Biochemist: This site mixes exposed hydrophobic side chains with acidic loops and arginines. How does a binder cover the greasy part without stranding a charge away from water?

Structural biologist: That is the problem posed by our target, a DUF6881 domain-containing protein from Pseudoduganella. The structures are computed, and so is every verdict on whether a mutation helps, harms or leaves binding alone.

Biochemist: The target sequence is: MIYVDVLWLHTDDALPVRIVSELDAQRYEVRKLEFFRTRGVGFAESDFAFGSTELDPAPVPELPQINADTRRHGAEISAQEFEALWRQYASA

The starting nanobody, our first working design, is: QVQLVESGGGLVQVGGSLRLSCVVSGSFTGVNGIGWYRQAPGKRREMVADIKSDGTANYAGSVKGRFTISRDNAKKTSYLQMNNVKPEDTGVYYCRLEVFPSYWGQGTQVTVSS

Folding the sequences together gives this model.
């Protein structure tokens, strides 16, 4: 499993400002958290989703491609960091 | 707000042709290209073709030589020309704005009949 944390700098309240993802070896999303400026946190896994958050059917790009746009700041994180965030935000 | 709207889907006979269009509207940056994907019932959505910002086109092996992707930057439109269609080309066709996170259209149905 690969874990990524992407900050997204923008001014649109309808879009997430942070996206934290668990990816399989082919970089398809398995679990995802979306953090919004004003409406809290959405999450999705397999066939279960909360809010407007859904798993992307396309693979997530590699970090260099994500980070090529200066308004996106992505990093790889540990499984432990992801699980802590998941436990905190995905338990409604 | 970014929107992608596909059109041009429908019923087409085996060996026939169909042209799909995807119009992109709204403001966006950091786009690497525009892609076309398809999803058959019970299958994962798969890439069919994409066209990068520099004009480079890429194709899935199953459609190479039969499909052609193009774009008109002035109209913010991508086209997928589908020639010599086969039954396995049946599915919902989605356009994707290649940026993270992705933007997707709502899809247009293509049905290939014998």

Numbering runs sequentially along each chain, with no antibody scheme. What does Asn32→Ser + Pro101→Ala do to the binder?

Structural biologist: It scores far below the start, which we keep. Asn32 in CDR1 only grazes the target's Gln65, while Pro101 in CDR3 rests against its Trp8 and Ile19. The mutant cannot be placed reliably. Losing proline's rigid ring may be responsible, but the two mutations are not separated.

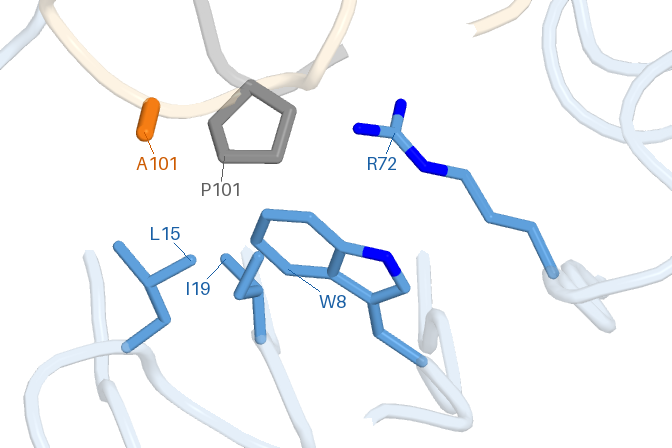
Pro101→Ala near the target's Trp8, Leu15, Ile19 and Arg72, with the old side chain gray, the new one orange and target residues blue. These views use one predicted model apiece and draw its polar contacts as dashes; the text counts only contacts that most of the models share.

Biochemist: What about Thr29→Tyr, in CDR1?

Structural biologist: The score is about level, and threonine stays. It brushes the target's Asp69, Arg71 and Arg72, whereas the larger tyrosine finds no lasting partner.

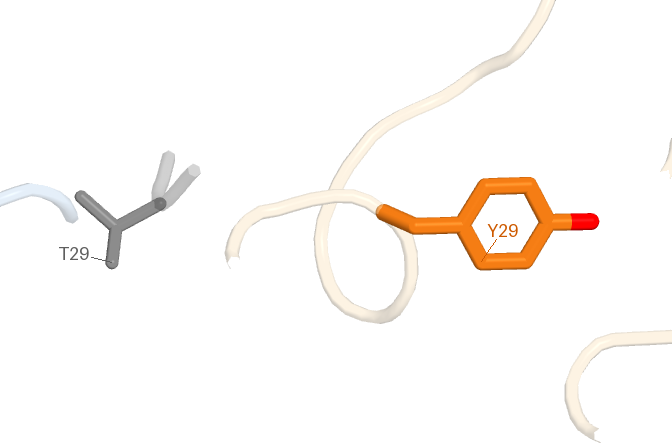
Thr29→Tyr, with the old binder overlaid on the new pose and no target residue near enough to draw.

Biochemist: And next door, Phe28→Val?

Structural biologist: The modelled interface improves, giving a new working design. Phenylalanine has no stable contact, but valine meets the target's Asp69. The pose shifts: binder Ser27 and Thr29 gain backbone hydrogen bonds to Arg71 and Asp69, while framework Arg45 and Trp104 lose contacts. Removing the ring plausibly lets CDR1 settle closer.

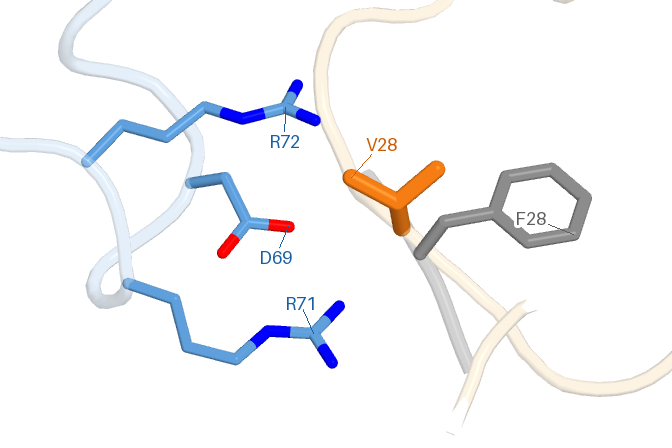
Phe28→Val by the target's Asp69, Arg71 and Arg72, with the old binder overlaid on the new pose.

Biochemist: How does Phe100→Tyr, in CDR3, fare?

Structural biologist: It is more likely to bind, by the model, and we carry it forward. The ring still lies among the target's Val6, Val60, Pro61 and Ile66, and now hydrogen-bonds to its Glu29, with a backbone bond to Arg72 as well. A hydroxyl seems well suited to a hydrophobic patch with a carboxylate at its edge, although CDR1 gives up some packing.

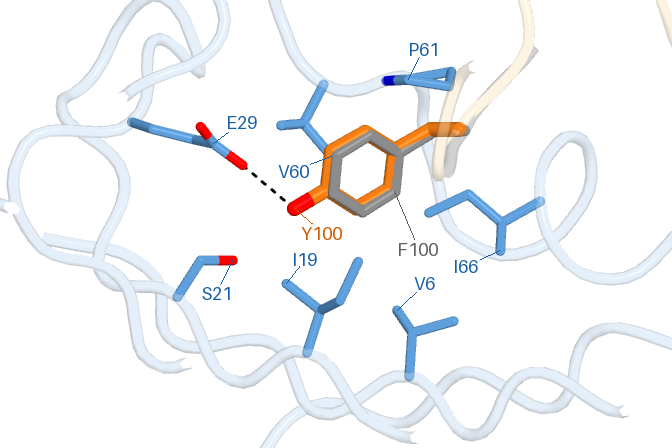
Phe100→Tyr among the target's Val6, Ile19, Ser21, Glu29, Val60, Pro61 and Ile66.

Biochemist: Then Pro101→Trp?

Structural biologist: The modelled interface deteriorates sharply, so proline stays. It nestles against the target's Val6, Trp8, Ile19 and Arg72, with a backbone hydrogen bond to that arginine. With tryptophan, no dependable pose emerges. I infer that this spot needs proline's compact shape or its restraint on the loop.

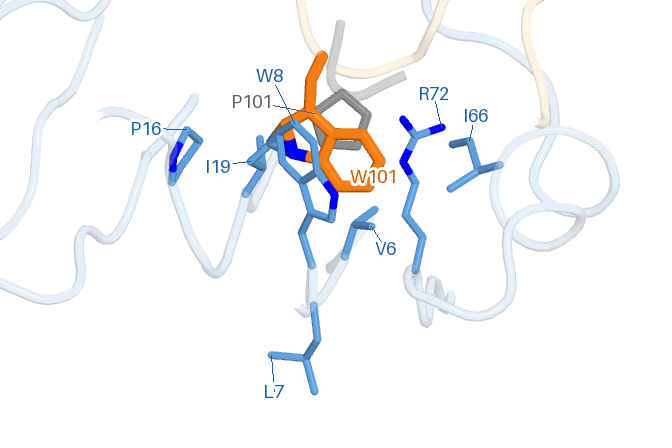
Pro101→Trp amid the target's Val6, Trp8, Ile19, Arg72 and neighbors.

Biochemist: What happens with Val28→Leu?

Structural biologist: Little changes in the score, and we keep valine. By now it only skims the target's Asp69, Arg71 and Arg72, and leucine holds none of them steadily. Either aliphatic residue seems acceptable.

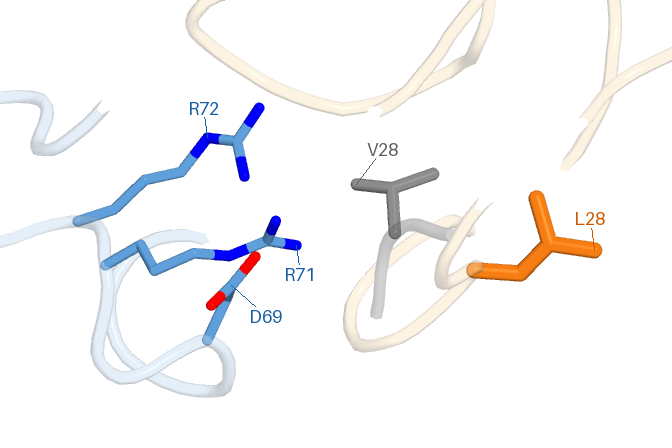
Val28→Leu near the target's Asp69, Arg71 and Arg72.

Biochemist: And Thr29→Trp + Tyr103→Trp?

Structural biologist: That pair scores far below the working design and is dropped. Position 29 loses its backbone hydrogen bond to the target's Asp69, while Trp103 in CDR3 covers the target's Trp8 and Leu15 as tyrosine does. The pose moves, and binder Tyr100 leaves the target's Pro61. Added bulk may be the trouble, but neither mutation can be singled out.

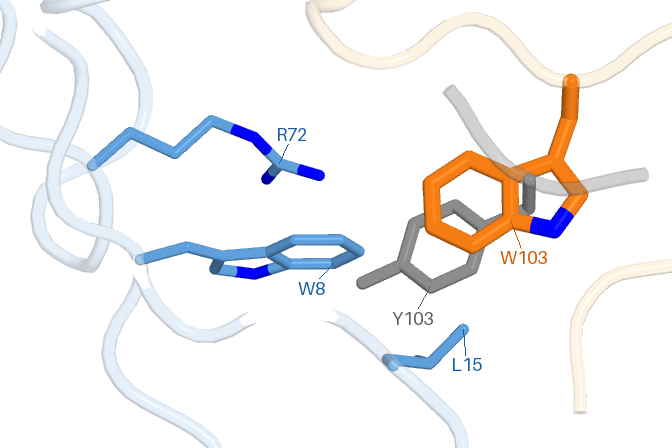
Tyr103→Trp beside the target's Trp8, Leu15 and Arg72.

Biochemist: What does the next round, Thr29→Asn + Ser102→Thr, give?

Structural biologist: It scores above the working design and replaces it. Asn29 keeps the backbone bond to the target's Asp69 and also nestles against that residue. Thr102 in CDR3, like serine, only grazes the target's Trp8 and Asp56. Binder Val28 regains Asp69, and Tyr103 gains a hydrogen bond to Arg72. Both loops appear better seated, and the credit belongs to the pair.

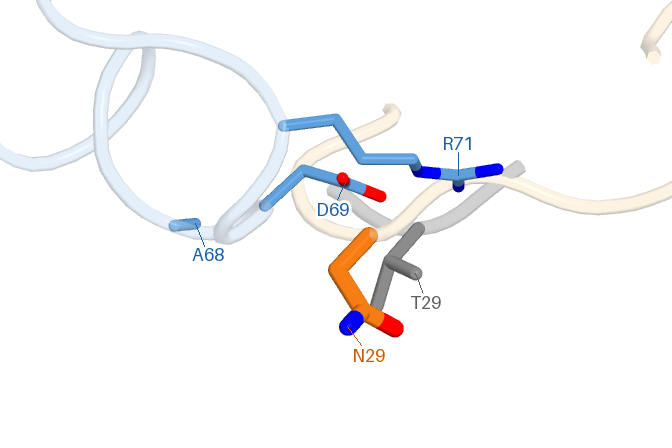
Thr29→Asn near the target's Ala68, Asp69 and Arg71.

Biochemist: How about Tyr103→Met?

Structural biologist: By the model, it is less likely to bind, so tyrosine remains. Methionine still touches the target's Trp8 but loses Leu15 and the hydrogen bond to Arg72. New contacts from binder Tyr100 and Thr102 do not compensate. A flexible thioether probably cannot replace a broad ring with a polar tip.

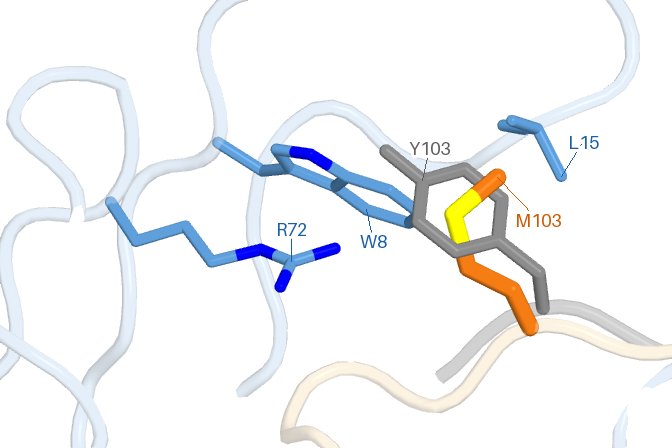
Tyr103→Met beside the target's Trp8, Leu15 and Arg72.

Biochemist: And Val99→Thr + Tyr100→Trp, both in CDR3?

Structural biologist: The modelled interface deteriorates badly, and both are discarded. Valine leans on the target's Arg72, whereas threonine just brushes Asp56. Tryptophan keeps the hydrophobic contacts and adds Ile19, but loses the hydrogen bonds to the target's Glu29 and Arg72. The pose shifts, and CDR1 lets go of Asp69 and Arg71. Hydrophobic coverage alone appears insufficient, though either mutation could be responsible.

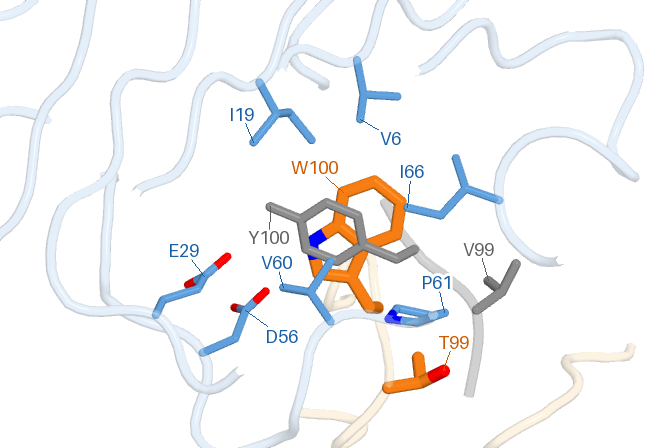
Val99→Thr + Tyr100→Trp with target residues including Ile19, Glu29, Asp56 and Val60.

Biochemist: What about Lys52→Arg, in CDR2?

Structural biologist: It scores about the same and is not adopted. Neither cation engages the target consistently, though binder Tyr103 loses its hydrogen bond to Arg72.

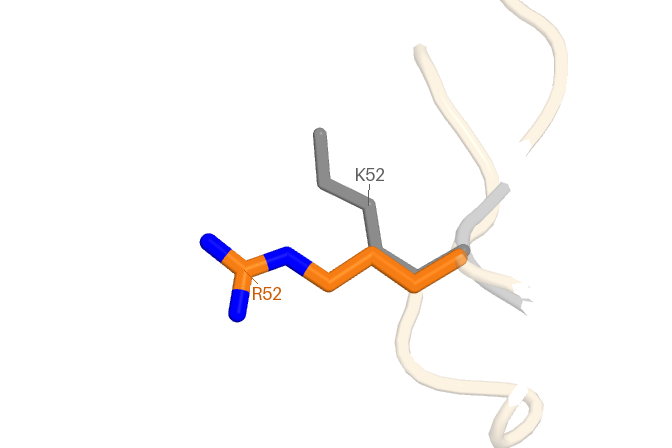
Lys52→Arg, with no target residue close enough to draw.

Biochemist: Ile34→Val, in CDR1?

Structural biologist: Predicted binding is essentially unchanged, and isoleucine stays. Neither side chain has a regular partner on the target, so one carbon fewer seems immaterial.

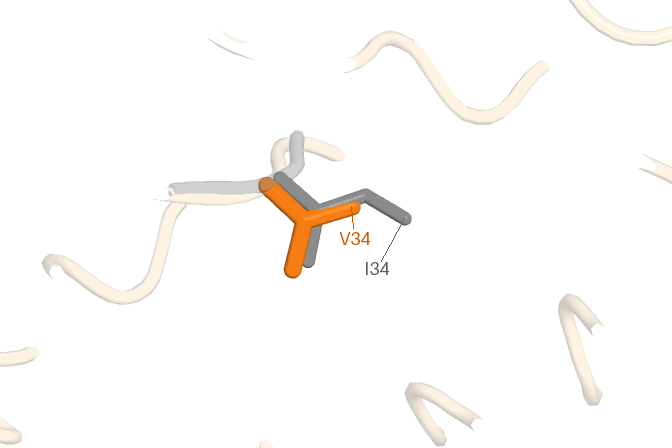
Ile34→Val, with no target residue within drawing range.

Biochemist: What does Gly30→Thr do in that loop?

Structural biologist: The score holds roughly steady, and we retain glycine. Its backbone bond to the target's Gln65 disappears with threonine, as do the Asp69 contacts of binder Val28 and Asn29, while binder Gln1 picks up the target's Asp12. The contacts do not explain why this costs so little.

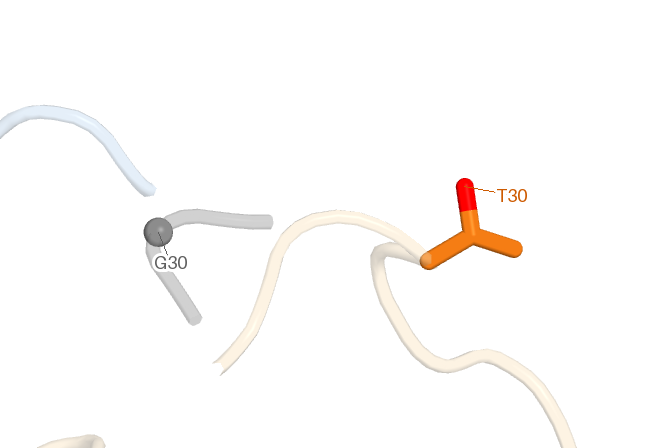
Gly30→Thr, with the old binder overlaid on the new pose and no target residue near enough to show.

Biochemist: And Ile34→Val + Lys52→Arg together?

Structural biologist: They are about as likely to bind as the working design, by the model, so it stands. Both positions remain without a firm partner, although binder Val99 and Tyr103 lose their hold on the target's Arg72.

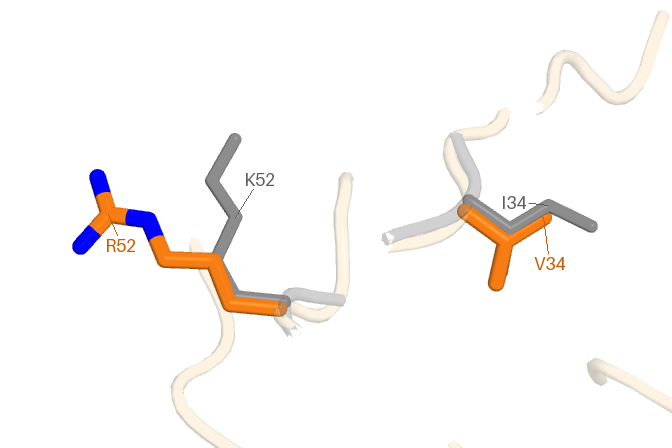
Ile34→Val + Lys52→Arg, with no target residue close enough to appear.

Biochemist: What about Arg96→Phe + Thr102→Leu, in CDR3?

Structural biologist: This scores far below the working design and is set aside. Arg96 forms a salt bridge with the target's Asp56, which Thr102 lightly touches, and the mutant has no trustworthy pose. Two hydrophobic replacements may leave that carboxylate unsatisfied, but their separate effects are unknown.

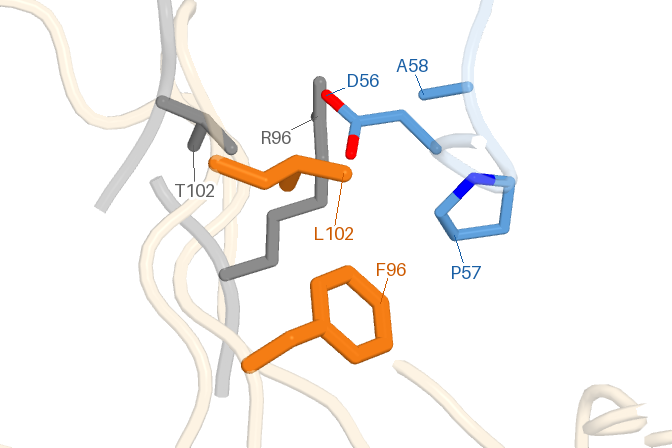
Arg96→Phe + Thr102→Leu near the target's Asp56, Pro57 and Ala58.

Biochemist: And Val99→Phe?

Structural biologist: The modelled interface deteriorates, so valine stays. Phenylalanine keeps contact with the target's Arg72 and reaches Asp69, but binder Tyr103 loses its bond to Arg72. That bond also vanishes in rounds with level scores, so it is an incomplete explanation. The ring may simply suit this charged spot poorly.

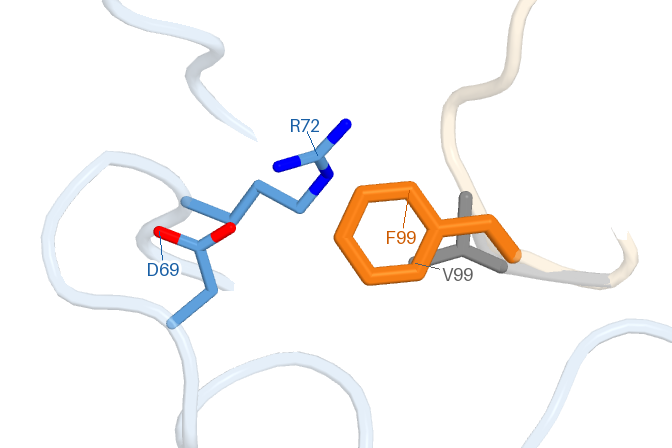
Val99→Phe by the target's Asp69 and Arg72.

Biochemist: Which design comes out best overall?

Structural biologist: The one carrying Phe28→Val + Thr29→Asn + Phe100→Tyr + Ser102→Thr. It scores far above the start, with a confidently predicted interface. Its sequence is: QVQLVESGGGLVQVGGSLRLSCVVSGSVNGVNGIGWYRQAPGKRREMVADIKSDGTANYAGSVKGRFTISRDNAKKTSYLQMNNVKPEDTGVYYCRLEVYPTYWGQGTQVTVSS

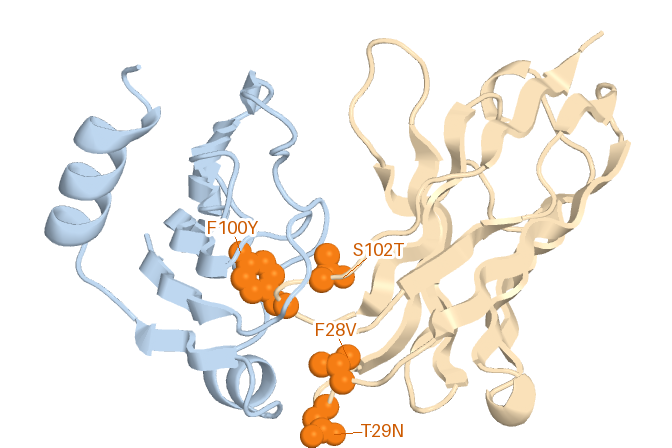
The final complex, with the target pale blue, the binder pale orange and side chains that differ from the start as orange spheres.

Biochemist: So what does this target want from a binder?

Structural biologist: The predictions favor a CDR3 that pairs hydrophobic rings with polar bonds. Tyrosine at 100 covers the target's Val6, Val60, Pro61 and Ile66 while bonding to its Glu29. Proline at 101 fits against Trp8 and Ile19, and tyrosine at 103 spans Trp8 and Leu15. All three hydrogen-bond to the target's Arg72, with compact binder Val99 alongside.

In CDR1, they favor an aliphatic residue at 28 and, together with Thr102 in CDR3, asparagine at 29, with the loop's backbone bonding to the target's Gln65, Asp69 and Arg71. Binder Arg96 pairs with the target's Asp56, and framework Arg44 and Arg45 with Asp47 and Glu54, though those two are never varied. Binder positions 34 and 52 tolerate the conservative swaps tried.

The predictions argue against phenylalanine at 28 or 99, tryptophan at 101 and methionine at 103. On evidence from paired mutations only, they also discourage tryptophan at 29, 100 or 103, alanine at 101, and hydrophobic residues facing the target's Asp56.